Single-residue swaps in a minibinder against pyrroloquinoline quinone biosynthesis protein D from Micromonosporaceae

Target sequence: MRPRLLAGATLRWNAARAQWLMMLPESVVVLNETAAAVLSLCDGERTVTGIVTALAAEYDGVHAADVEQLLRDLADQRLVELS

Starting binder sequence: MSPREIIAEFNRRLDRLMERQRREARGSWRSKRSGRAVPSFLVISVPRELYRRYVEALRIVEAQQ

Structure prediction before any mutation:
Amino acid sequence: MRPRLLAGATLRWNAARAQWLMMLPESVVVLNETAAAVLSLCDGERTVTGIVTALAAEYDGVHAADVEQLLRDLADQRLVELS
Amino acid sequence: MSPREIIAEFNRRLDRLMERQRREARGSWRSKRSGRAVPSFLVISVPRELYRRYVEALRIVEAQQ
């Protein structure tokens, strides 16, 4: 499974609130640092395990189940593809 | 609504949603680079039109400074 942002989605920084955004045609998704870190690694090439490994190099406390649940929730909302 | 009122309403809406997500989420990660605790995942969807009005309001207020 290689997560990818939905086609046309882009990440953008909102300085006014110091928050990352994912820009979509009909919605904007506000992200904190950890959510943005996960989504920045959703390039269609990394597996979920590869995403977790990359995050664990930068952060302590990364649990694969939490990353998987975030990605599933986003796929259910049609914000990412999990193919 | 005035630009400042639009900004305040947008911020109030996001702050409410973020606070609810923080109460429901658990755990945090710690950045190895900085040592700082980083809060659990926060993911909040808002309509693009609401965001557009907010951005326009920010530009107007910034132009007044």
């Amino acid at each position: 499974m290689r997560p990818r942002l939905l086609a046309g989605a882009t990440l953008r920084w909102n300085a006014a609130r110091a928050q990352w955004l994912m820009m979509l045609p009909e919605s904007v998704v506000v992200l904190n640092e950890t959510a943005a870190a996960v989504l920045s690694l959703c390039d269609g090439e990394r597996t979920v395990t590869g995403i977790v490994t990359a995050l664990a190099a930068e952060y302590d406390g990364v649990h694969a189940a939490d990353v998987e649940q975030l990605l599933r929730d986003l796929a259910d909302q049609r914000l990412v593809e999990l193919s | 609504m005035s630009p400042r009122e639009i900004i305040a309403e947008f911020n109030r809406r996001l702050d409410r949603l973020m606070e609810r997500q923080r109460r429901e989420a658990r755990g945090s990660w710690r950045s190895k680079r900085s040592g700082r605790a980083v809060p659990s995942f926060l993911v909040i969807s808002v309509p693009r039109e609401l965001y557009r009005r907010y951005v326009e309001a920010l530009r107007i207020v910034e132009a007044q400074q």

All structures and binding outcomes described here were computed, and none has been tested by experiment.

(1) The Ser45Gly candidate was predicted to bind about as well as the parent sequence, the best design so far and here the starting binder. Ser45, in the binder's third strand, only brushed target Ser27, Val28 and Val29, and glycine stayed in light contact with the valines. The serine side chain therefore appeared to contribute little. The swap was not carried forward.

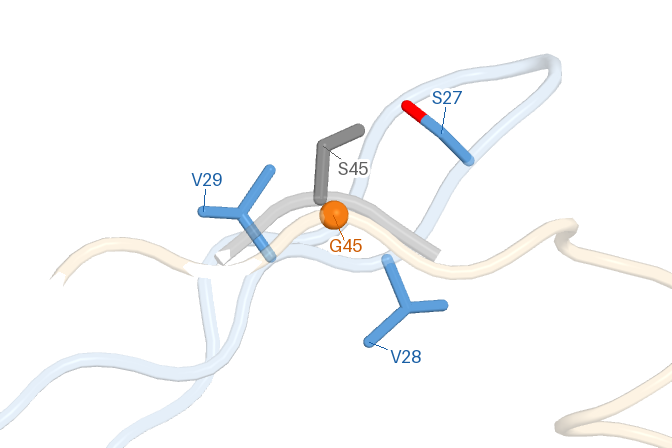
Ser45Gly beside target Ser27, Val28 and Val29, with the old side chain in gray, the new one in orange and target residues in blue. In every panel, a dashed line is a polar contact in that particular model; the text counts only contacts that most of the models share.

(2) When Phe41Lys was introduced, predicted binding weakened greatly, and the swap was rejected. From a binder loop, Phe41 had nestled against target Thr34, Ala35, Val38, Asp66, Val67 and Leu70. Lysine retained only Leu70 and formed a salt bridge with target Asp73, while binder Val43 lost contact with target Leu31. The new charge pair evidently could not make up for an aromatic ring on this largely nonpolar patch.

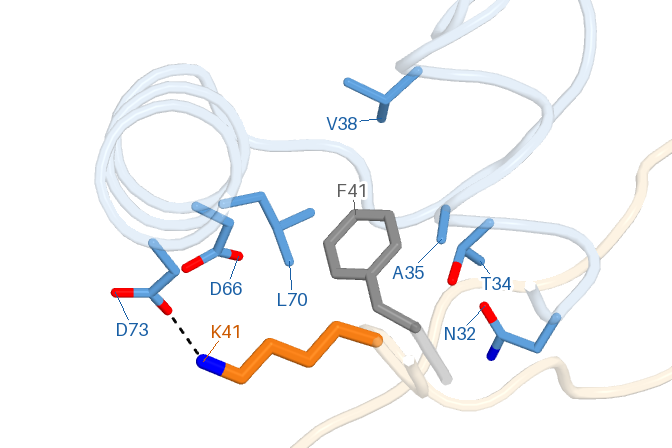
Phe41Lys with target Asn32, Thr34, Ala35, Val38, Asp66, Leu70 and Asp73.

(3) Val46Arg sent computed binding far below that of the parent sequence and was discarded. Val46, in the third strand, had lain against target Val28 and shared a backbone hydrogen bond with it. With arginine, the binder could not be placed reliably on the target, so no new contacts could be assigned. A long, charged side chain may have been incompatible with the close strand pairing that compact valine allowed.

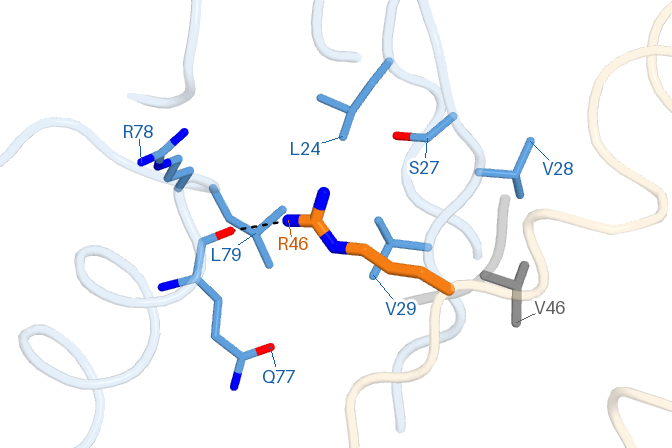
Val46Arg with nearby target residues, including Leu24, Ser27, Val28 and Val29.

(4) The complex bearing Phe10Leu was predicted to be much looser than that of the parent sequence, which was retained. Phe10, in the binder's first helix, merely grazed target Arg17, and leucine made no consistent target contact. The larger losses lay elsewhere: binder Leu14, Val46 and Arg48 no longer rested against target Val30, Val28 and Met23, respectively. This suggested that the ring helped hold the binder's contacting elements in position.

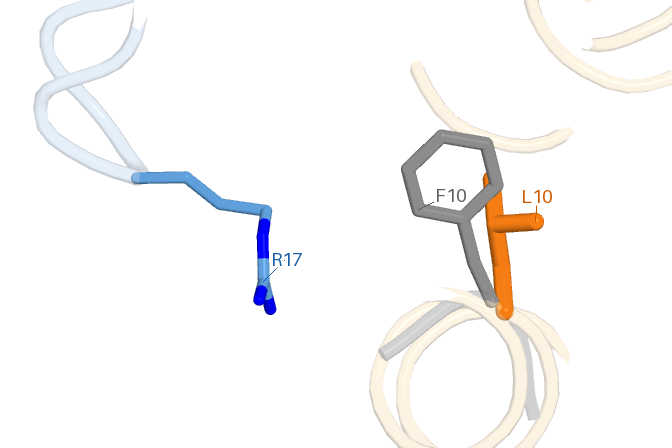
Phe10Leu and target Arg17.

(5) For Phe10Ile, the prediction was an impairment of binding, though a smaller one than with leucine. Isoleucine likewise had no lasting contact with the target, and binder Leu14 and Arg48 again parted from target Val30 and Met23. Neither aliphatic side chain replaced the ring, consistent with a supporting role that depended on its size or shape. Phe10 was kept.

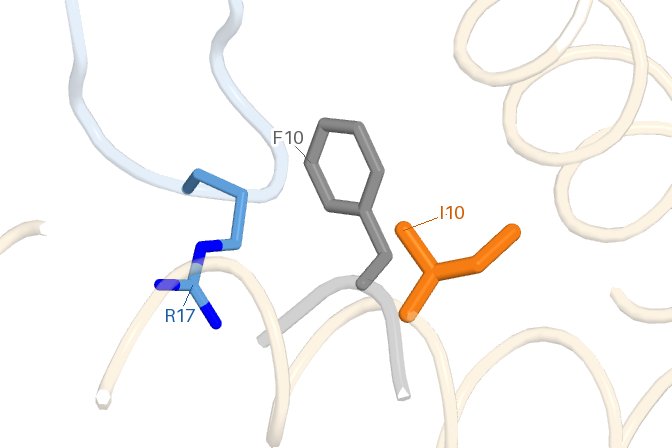
Phe10Ile and target Arg17.

(6) The Tyr51Ile swap sharply decreased the binder's predicted affinity and was dropped. Tyr51, in the second helix, had covered target Leu21, Met23 and Val28, whereas isoleucine reached only Val28. Binder Arg48 gained a salt bridge and a hydrogen bond with target Glu26 but lost its contact with Met23 and its hydrogen bond to the Leu24 backbone. Binder Val46 also lost its packing against target Val28. This hydrophobic surface seemed to need the breadth of a ring.

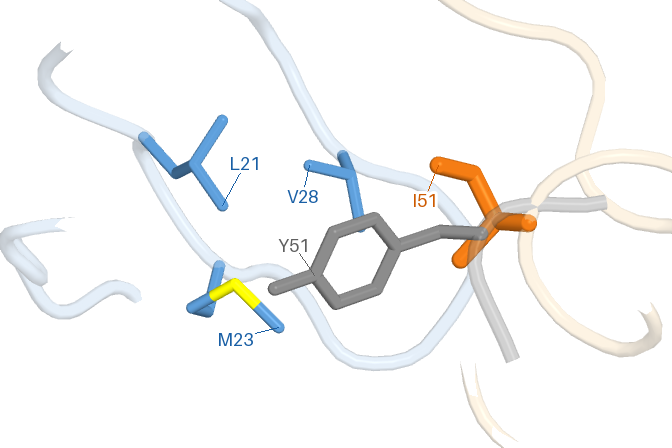
Tyr51Ile with target Leu21, Met23 and Val28.

(7) The Phe41Asn candidate was a far weaker binder than the parent sequence in the model, and Phe41 stayed. The small, polar asparagine made only glancing contact with target Asn32 and Leu70, vacating the patch that phenylalanine had covered. Together with the lysine result, this pointed to a need for nonpolar bulk at this loop position.

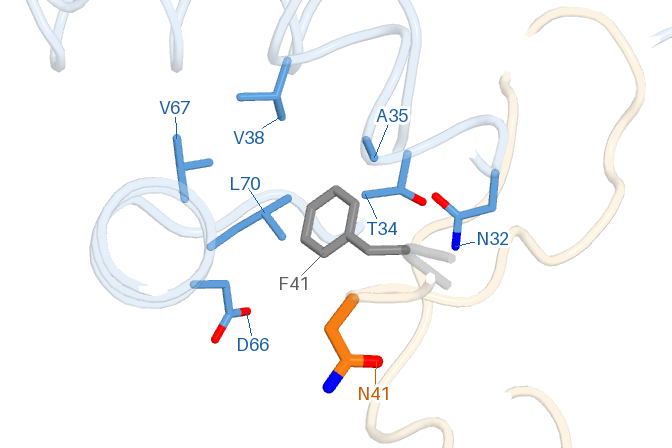
Phe41Asn with target Asn32, Thr34, Ala35, Val38, Asp66, Val67 and Leu70.

(8) With Trp29Gln introduced, predicted binding stayed about the same, and the parent sequence was unchanged. Trp29, in the first strand, had leaned on target Thr34, Leu55, Tyr59, Gly61 and Val62. Glutamine held no persistent target contact, and binder Pro39 lost its backbone hydrogen bond to target Thr34. The contacts did not explain why so broad a loss was tolerated.

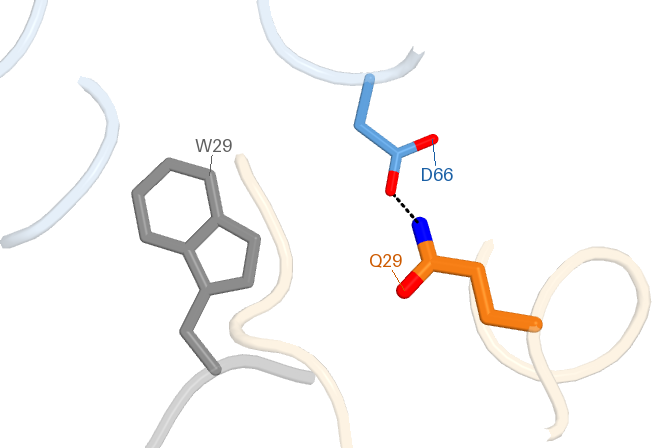
Trp29Gln near target Asp66, with the old binder laid onto the new pose.

(9) Leu42Ile raised computed binding far above that of the parent sequence, and this candidate became the new parent. Both residues, in the loop just before the third strand, lay against target Asn32 and hydrogen-bonded to it through the backbone. The unchanged contacts did not account for the gain. One possibility was that isoleucine, which branches close to the backbone, favored the extended conformation needed for these bonds.

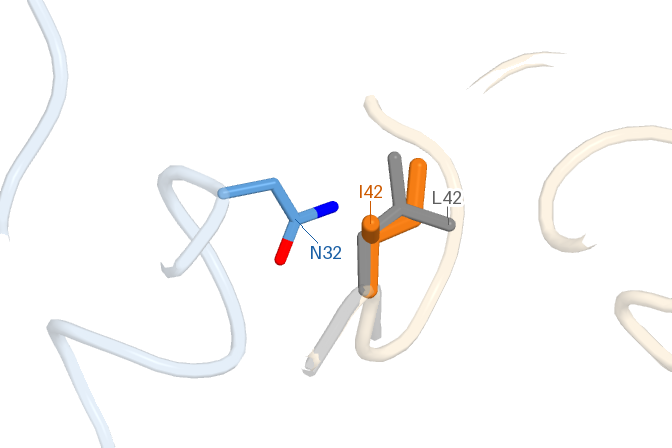
Leu42Ile and target Asn32.

(10) The complex formed with Asn11His was expected to be looser than that of the Ile42 parent sequence, so Asn11 was retained. This first-helix asparagine had hydrogen-bonded to target Arg17, while histidine simply rested against it. An amide oxygen is a good acceptor for arginine, and ring contact was apparently a poorer substitute.

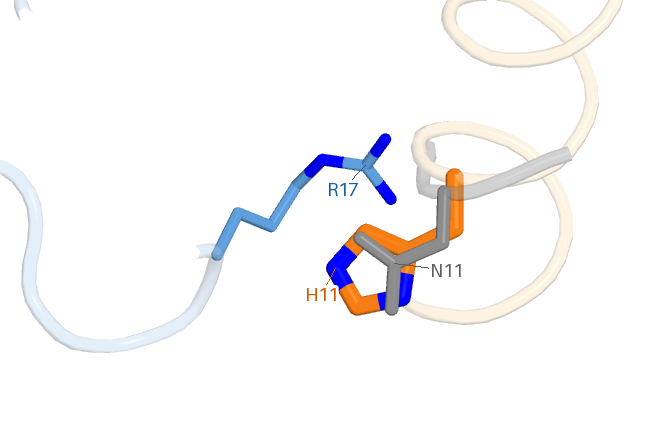
Asn11His and target Arg17.

(11) For Pro39Val, the predicted effect was an improvement in binding, and the swap joined Ile42 in the parent sequence. Valine, in the second strand, preserved the backbone hydrogen bonds that proline had made to target Asn32 and Thr34, while binder Phe41 lost a backbone hydrogen bond to Thr34. No new contact explained the benefit, although valine generally suits a strand better than proline does.

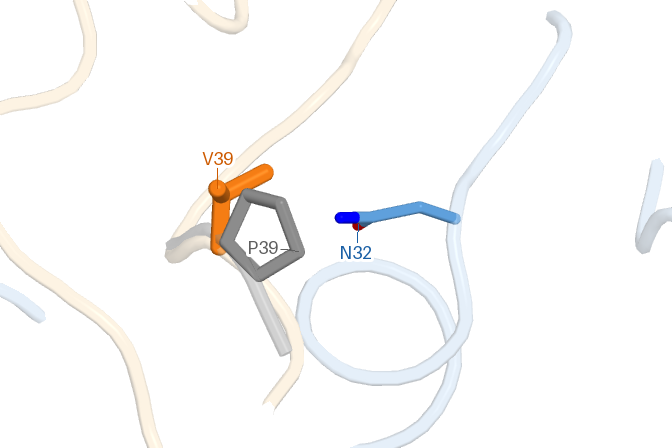
Pro39Val and target Asn32.

(12) Within the binder, Lys32Tyr greatly reduced modelled affinity and was not adopted. From its loop, Lys32 had formed a salt bridge with target Asp60, hydrogen-bonded to the backbone of Ala56 and Glu58, and lain along Glu58, Tyr59 and Asp60. The candidate bound in a different pose, with tyrosine against target Leu70 and Asp73 and hydrogen-bonded to Gln77. The flexible, positive lysine probably helped anchor the original pose on that acidic stretch.

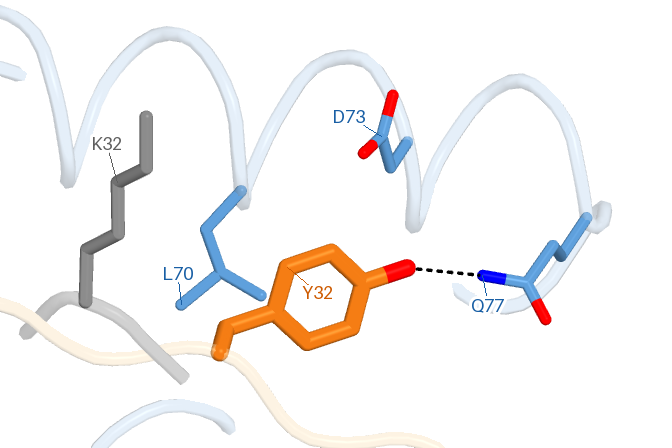
Lys32Tyr with target Leu70, Asp73 and Gln77, the old binder laid onto the new pose.

(13) The Ile42Ala candidate was predicted to be a much weaker binder than the parent sequence and was set aside. Alanine kept the backbone hydrogen bonds to target Asn32 but no longer packed against it. Binder Arg36 lost its salt bridge with target Glu33, and binder Trp29 left target Gly61. New contacts from binder Val38, Phe41 and Val43 to target Tyr59, Thr34 and Val29, respectively, did not compensate. Backbone bonding alone appeared insufficient at position 42.

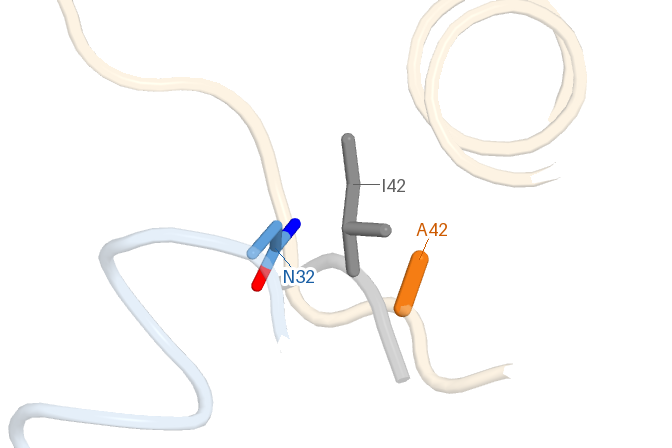
Ile42Ala and target Asn32.

(14) Once Tyr54Met was introduced, computed binding weakened markedly, and Tyr54 was kept. This second-helix tyrosine had lain against target Arg17, which methionine hardly reached. Binder Leu14 lost its contact with Arg17, and binder Asp15 its salt bridge to the same residue. Binder Trp29 also left target Gly61, while binder Arg48 gained contact with target Val28. Aromatic rings pair well with arginine, and this one may have held Arg17 in place for its other partners.

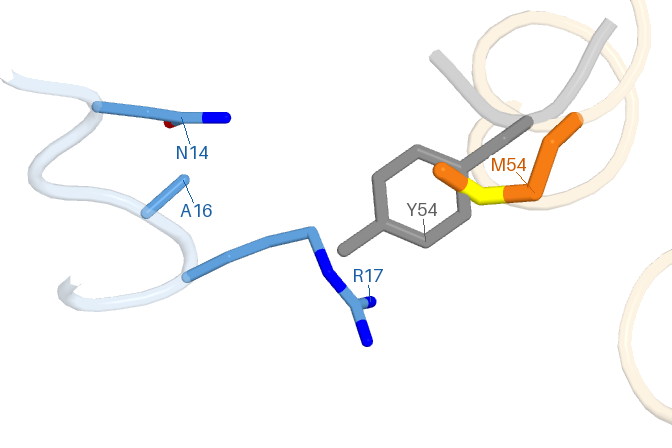
Tyr54Met with target Asn14, Ala16 and Arg17.

(15) Ile42Leu, which restored the starting residue alongside Val39, brought predicted binding far below that of the parent sequence and was rejected. Leucine made the same contacts with target Asn32, and binder Phe41 regained its backbone hydrogen bond to target Thr34. The contacts again offered no explanation, but isoleucine was now preferred with either proline or valine at position 39. Since leucine and alanine both lack branching next to the backbone, that shape remained a plausible reason.

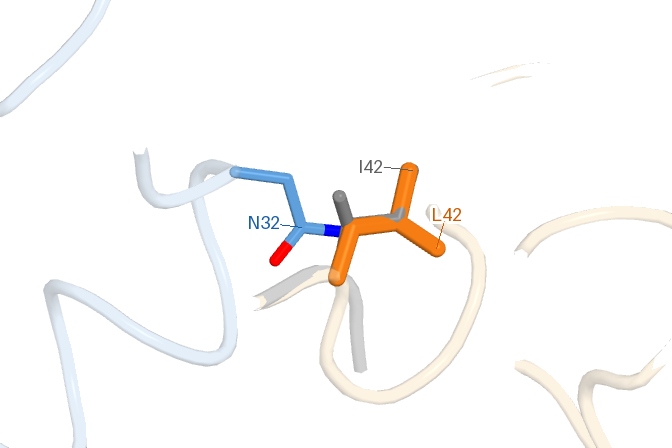
Ile42Leu and target Asn32.

(16) The complex bearing Ser31Ala was predicted to be about as tight as that of the parent sequence, and the swap was not taken up. Serine and alanine, in the first strand, both sat against target Tyr59, and binder Lys32 gained a contact with target Ala57. The serine hydroxyl thus seemed dispensable.

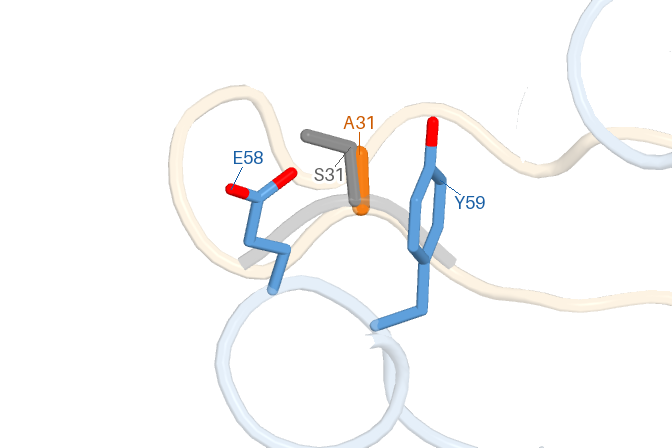
Ser31Ala with target Glu58 and Tyr59.

The best design overall carried Pro39Val + Leu42Ile. It had a confidently modelled interface and was predicted to bind far better than the starting binder.

Final binder sequence: MSPREIIAEFNRRLDRLMERQRREARGSWRSKRSGRAVVSFIVISVPRELYRRYVEALRIVEAQQ

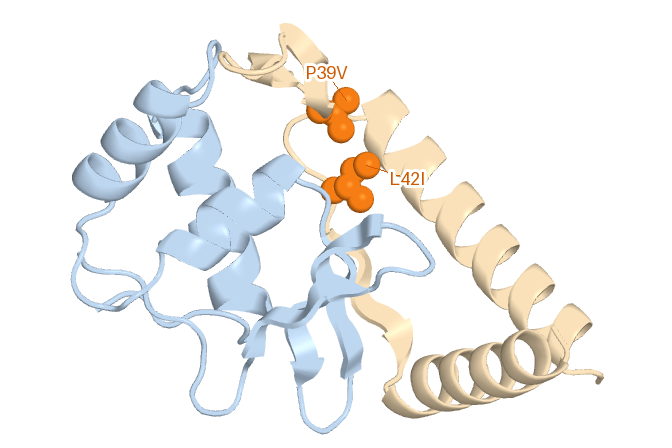
The whole final complex, with the target in pale blue, the binder in pale orange and the side chains that differ from the start as orange spheres.

The predictions favored a binder whose backbone paired with target Val28, Val30 and Asn32 through Val46, Ile44 and Ile42. Side chains branched close to the backbone suited this region: isoleucine was strongly preferred to leucine or alanine at position 42, valine was preferred to proline at 39, and compact valine fared far better than arginine at 46.

Aromatic residues were favored around this pairing. Binder Phe41 covered the patch around target Val38, Val67 and Leu70, Tyr51 spanned target Leu21, Met23 and Val28, and Tyr54 met target Arg17. Binder Phe10 appeared to support the interface indirectly. Among polar contacts, the models favored a hydrogen-bond acceptor at binder position 11, facing target Arg17 alongside the Asp15 salt bridge, and a positive side chain at binder position 32, facing target Asp60.

The predictions argued against replacing those rings with aliphatic or polar side chains, even where a new salt bridge formed, and against trading Asn11 or Lys32 for a ring. Binder positions 29, 31 and 45 each tolerated the one swap tried, so the extent of a residue's contacts was not by itself a reliable guide to its predicted importance.